Scientist: How does a binder cover a surface where exposed hydrophobic side chains sit among positively charged arginines? That is the problem at this largely helical site on an acyltransferase from Betaproteobacteria.

The target sequence is: MALWGYTLDAVRARVRARVAAWLGLRVGAGARIHPGARVRSGAGSALGEGAILYRDVQLLATGAGGFTIGARSHIAPGGYLLVAGQRLTIGDDVAIGPGLMLFCESNAVVAQGLFREAYERADVRIGSNAFIGARVTVLPGSVIEDGVVVAAHALVRGRLASGWVYGGVPAKPLHRIDGAPAPSASP

The starting minibinder, our first reference, is: SKMEKLLQAFLKEFANGAPVEEVEDVMDMAEIAYEEDGDDPELAAAYKRLMKLLKEMYADGGKPEDKEEQMEAMEKFFKTKRKIFKARN

Backbone model:
Amino acid sequence: MALWGYTLDAVRARVRARVAAWLGLRVGAGARIHPGARVRSGAGSALGEGAILYRDVQLLATGAGGFTIGARSHIAPGGYLLVAGQRLTIGDDVAIGPGLMLFCESNAVVAQGLFREAYERADVRIGSNAFIGARVTVLPGSVIEDGVVVAAHALVRGRLASGWVYGGVPAKPLHRIDGAPAPSASP
Amino acid sequence: SKMEKLLQAFLKEFANGAPVEEVEDVMDMAEIAYEEDGDDPELAAAYKRLMKLLKEMYADGGKPEDKEEQMEAMEKFFKTKRKIFKARN
């Protein structure tokens, strides 16, 4: 990483955050929106103090939808977060790896009718001090509690409980953050 | 009022000249805002005027030709976008 290249991106990221604030987004002190990132905000949307949206992150709320991203949280490059008309809440001190795919709205599997006209819509909540690995997928209605680790490439649906490392498709508890293994699932 | 103070401070800093990269960033962010509400005719007109002035500034290396005209265009766009945003909230 060239030091002067990083410095230029940081300056541009602060300018982009100021423009977002000018256009109506609540933006905390020191928040940054890096070049290539696209933010569409709605009611009650906010970036907390020192929050960072890295390069090419797409954060897309429409209509009544909106998001909050807490203080000092960041979304690494390439994330695609489709909030649509729902609510996305991300707490404080969250580290999100590159390539996150997060959906508050998705087409649904239906036995009758057209898939392109069927939707699953639900809010997504990520608690504070969570660590989300690279290329994780988060489905509508997911709740990732405080202090959860999600391994790279996991598919998250449902509720992930505090203090665990989750992984896999779909994500299941792998072990406690202190290293204790998950109880074995038995038939 | 806090947003108005932020806007005025930004406009003053920007009107003294901006790196081409900052002008590019403002143009991109204005386009995003326009994509959200471009069916509103007042916003569309304000967008067209703002983008014309920003493109001229971009061509001149980040130096505005008429600081007051640019500030008025940015303020008009901001007021219109905030009005739409506030009506939604």

Colleague: It has to bury the nonpolar groups without stranding the charges away from water or a partner. All the structures and binding changes we discuss are computed predictions, unconfirmed by measurement.

Scientist: In binder helix 2, D28 forms salt bridges with target R16 and R38. What does D28S do?

Colleague: It scores below the reference, and its position on the target is uncertain. Serine is short and neutral, so the likely cost is the lost charge pairing.

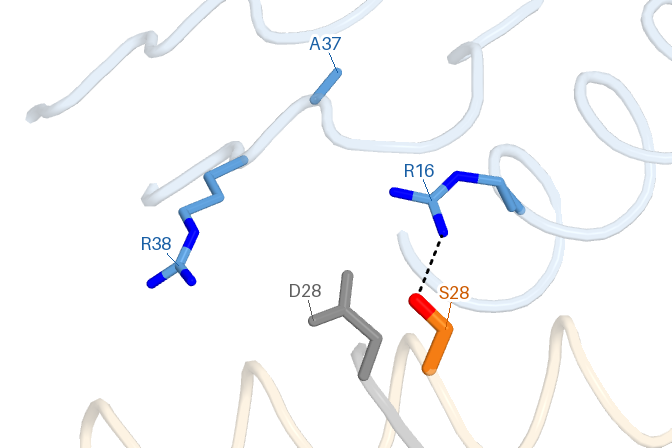
D28S near target R16 and R38, with the old side chain gray, the new one orange and target residues blue. Only one of the repeated predictions is pictured each time, with dashes for its possible hydrogen bonds; some don't hold up in repeat predictions, and the text doesn't count them.

Scientist: Binder F77, in helix 4, rests against target L23. How about F77N?

Colleague: That variant falls below the reference, with no dependable model of the complex. A small polar amide is probably a poor partner for leucine.

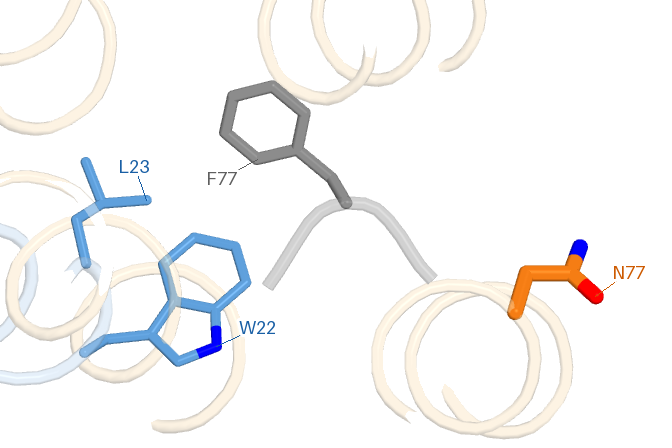
F77N overlaid on the reference pose, beside target W22 and L23.

Scientist: E36, in binder helix 2, lies against target R40 and hydrogen-bonds to the backbone of S41. And E36W?

Colleague: Its score is below the reference's. The new contacts cannot be read reliably, but tryptophan lacks glutamate's hydrogen-bond acceptors and negative charge, which may matter beside an arginine.

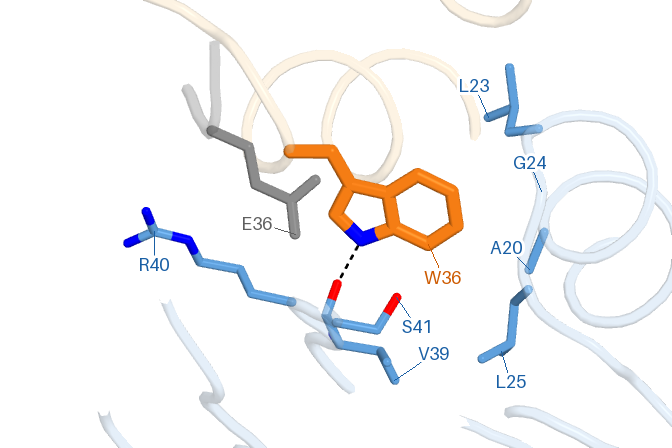
E36W among target residues including L23, R40 and S41.

Scientist: Back at binder F77, which touches target L23, what happens with F77W?

Colleague: It comes in below the reference, without a trustworthy placement. Since asparagine and tryptophan both lose, this position seems to prefer a nonpolar side chain of about phenylalanine's size.

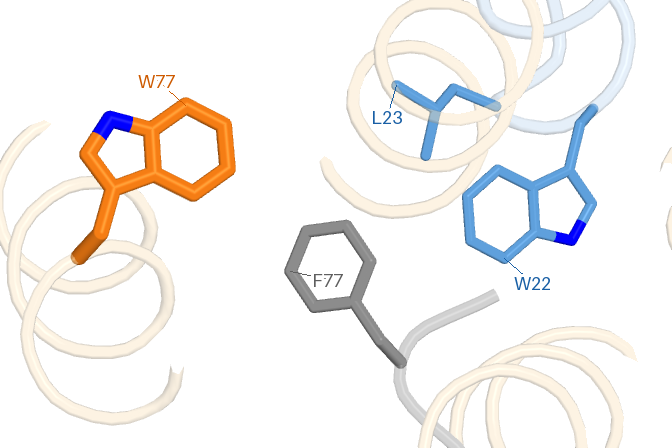
F77W superimposed on the reference pose, with target W22 and L23.

Scientist: Its neighbor in the binder, F78, contacts target W22 and L23. How does F78D fare?

Colleague: Below the reference, and the binding arrangement is unresolved. Putting a carboxylate against those hydrophobic residues would presumably strip it of water and offer little in return.

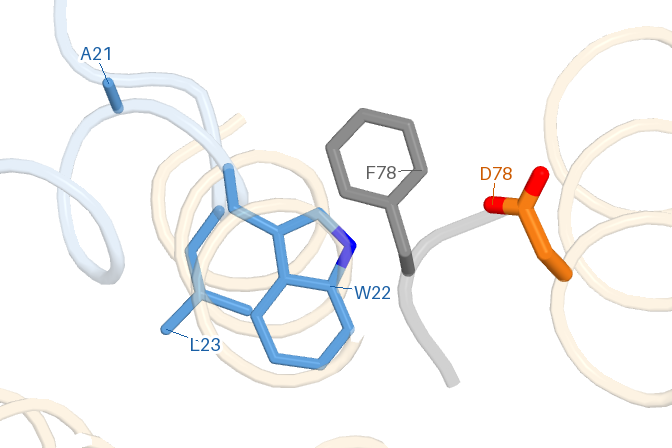
F78D laid onto the reference pose, near target A21, W22 and L23.

Scientist: In binder helix 1, L7 sits against target W22. What about L7F?

Colleague: It scores far above the reference and takes over that role. F7 has the same partner, target W22, so the gain plausibly comes from a better fit between two aromatic rings.

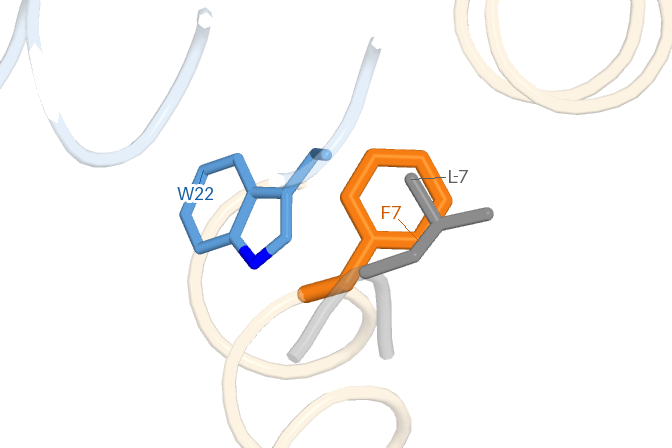
L7F beside target W22.

Scientist: Binder D25, in helix 2, lies against target R12 and R16 and forms salt bridges with both. With L7F in place, what does D25Y give?

Colleague: A score below the reference. The binder sits differently, with Y25 touching target R16 and hydrogen-bonding to its backbone. Those contacts apparently do not make up for the salt bridges.

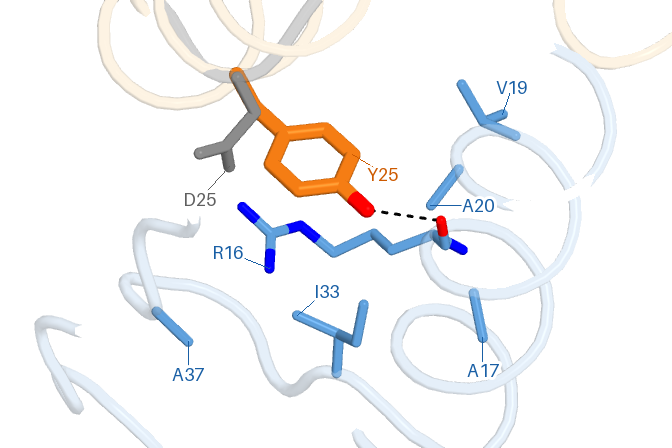
D25Y near target R16, V19 and A20, with the earlier binder laid onto the new pose.

Scientist: L6, in binder helix 1, only grazes target W22. And L6E?

Colleague: This variant lands far above the reference, which now becomes L7F+L6E. E6 also just brushes target W22, so these contacts do not explain the gain. An added negative charge may suit such an arginine-rich surface.

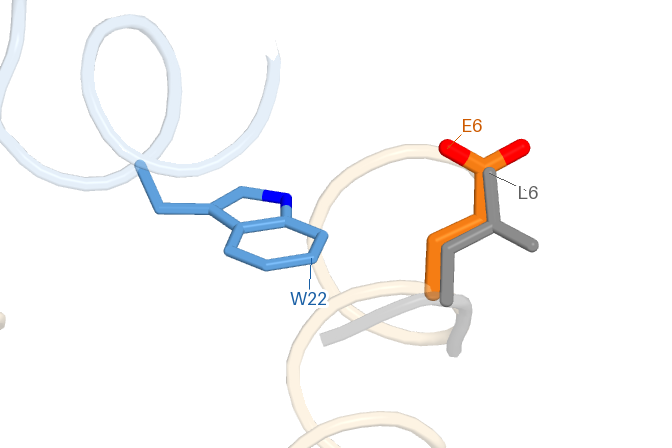
L6E with target W22.

Scientist: Binder Q70, in helix 4, has no consistent contact with the target. How does Q70L compare?

Colleague: It ranks below the reference. L70 finds no regular partner either. Elsewhere, binder R82 gains a hydrogen bond to the backbone of target A21, while binder N89 loses one to target G44. Any effect looks indirect, and the cause is unclear.

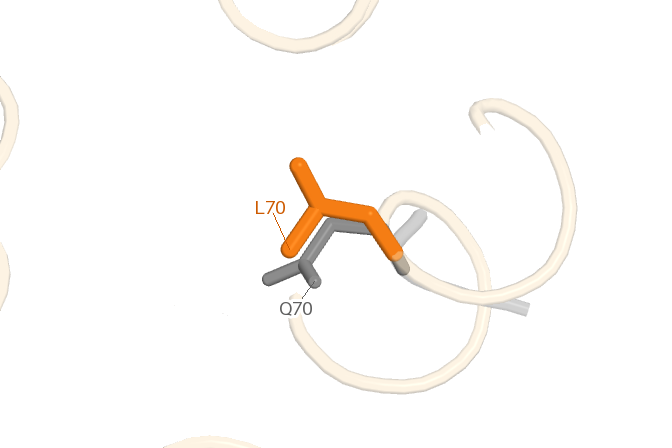
Q70L, with no target residue near enough to draw.

Scientist: In the current reference, binder F78 nestles against target V19, W22 and L23. What does F78W do?

Colleague: The score drops far below the reference, and no reliable complex emerges. The larger ring may not fit. Taken with F78D, this suggests that both shape and nonpolar character matter here.

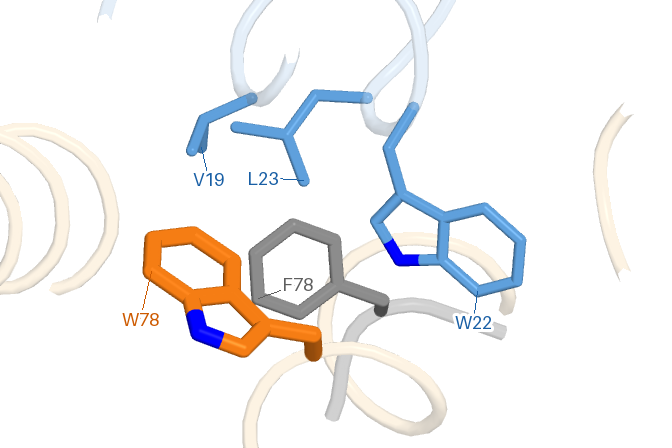
F78W alongside target V19, W22 and L23.

Scientist: M3, in binder helix 1, also leans on target W22. What about M3V?

Colleague: That mutation puts the design far below the reference. V3 hardly reaches target W22, probably because it lacks methionine's length and flexibility. Valine's branching is also less favorable in a helix.

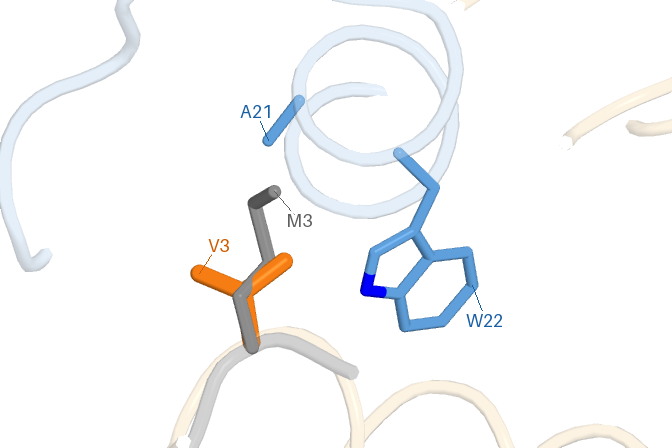
M3V near target A21 and W22.

Scientist: Binder E21, in helix 2, touches target R12. How does E21R fare?

Colleague: Far below the reference. R21 contacts target L8 as well as R12, but it brings its positive charge close to that arginine. Repulsion likely outweighs the added packing.

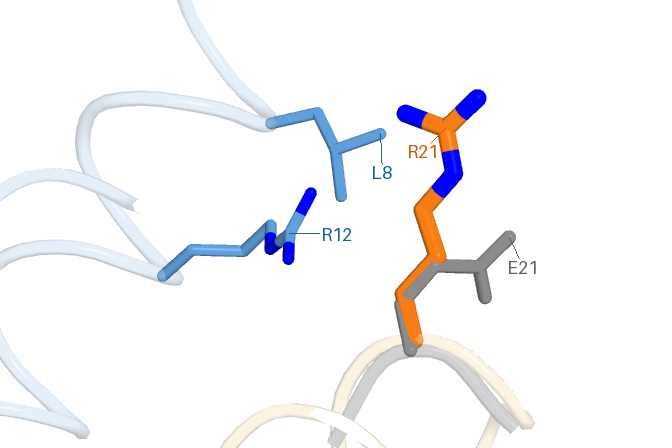
E21R with target L8 and R12.

Scientist: Returning to binder E36, with its contact to target R40 and its hydrogen bond to the S41 backbone, what does E36F give?

Colleague: It scores far below the reference. F36 lies against target R40 and L60, and its backbone hydrogen-bonds to R40, but the S41 bond is gone. Binder R82 also trades contact with target L23 for a hydrogen bond to A21, and binder N89 trades its bond to target G44 for contact with G42. Both aromatic replacements lose, which suggests that packing cannot substitute for this glutamate's polar interactions.

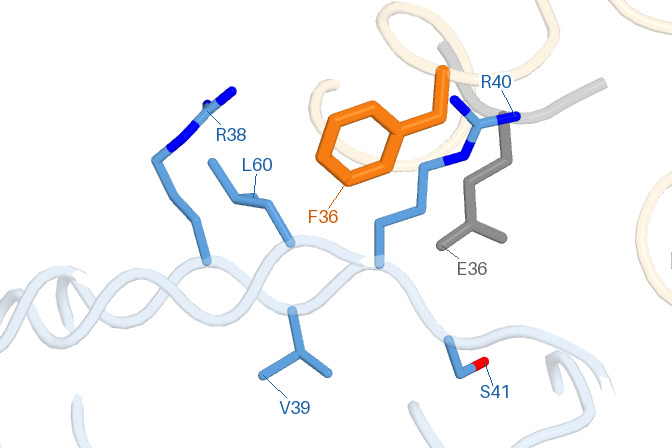
E36F among target residues including R40, S41 and L60.

Scientist: R88, in binder helix 4, skims target S41, G42, A43 and G63. And R88I?

Colleague: The variant ends up far below the reference. I88 keeps no persistent target contact, although binder R82 gains the hydrogen bond to target A21. A long polar side chain may suit the nearby target loop, but such light contacts leave the size of the loss unexplained.

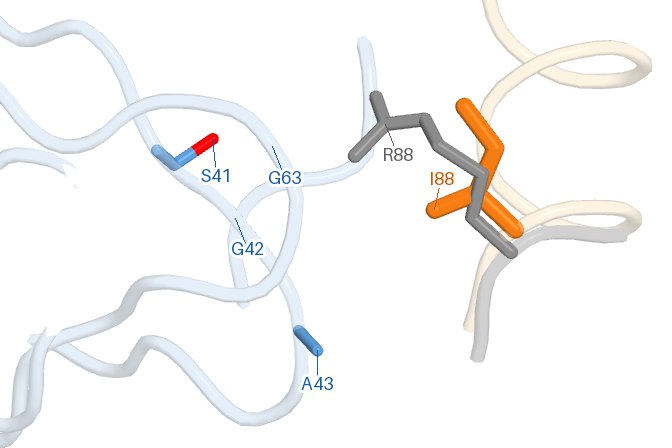
R88I near target S41, G42, A43 and G63.

Scientist: Binder E22, in helix 2, rests on target V15. What happens with E22I?

Colleague: It scores above the reference and is kept. I22 contacts target R12 and V15, and binder F10 now reaches that valine too. Isoleucine probably gives it a better nonpolar partner than glutamate does.

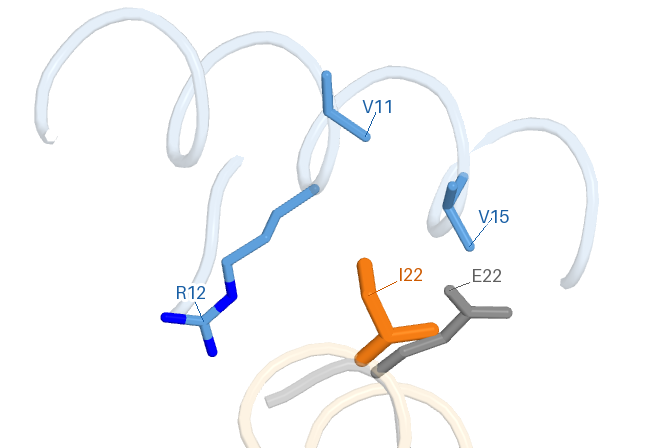
E22I beside target V11, R12 and V15.

Scientist: Which design is best overall?

Colleague: L7F+L6E+E22I, which scores far above the start and has a confidently predicted interface. In that model, binder E6 forms a salt bridge with target R18, a possible reason for the benefit of L6E.

Its sequence is: SKMEKEFQAFLKEFANGAPVEIVEDVMDMAEIAYEEDGDDPELAAAYKRLMKLLKEMYADGGKPEDKEEQMEAMEKFFKTKRKIFKARN

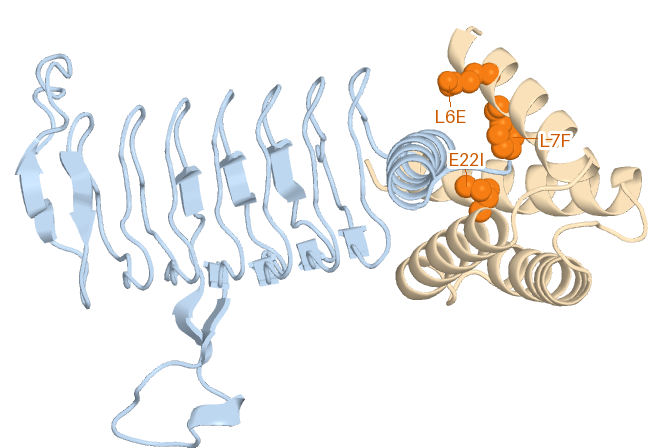
The whole final complex, with the target pale blue, the binder pale orange and side chains that differ from the start as orange spheres.

Scientist: So what does this target want from a binder?

Colleague: The predictions favor a closely fitted hydrophobic center bordered by acidic residues. Around target W22 and L23, that means methionine's reach at binder position 3 and phenylalanine at 7, 77 and 78. Isoleucine at binder position 22 suits target V15. Near the target's arginines, they favor binder E6, E21, D25, D28 and E36, while R88 is best retained beside the target loop.

They argue against polar residues or tryptophan at binder positions 77 and 78, aromatics at 25 and 36, a short branched side chain at 3, giving up the salt bridges at 28, and placing a positive charge at 21, next to target R12.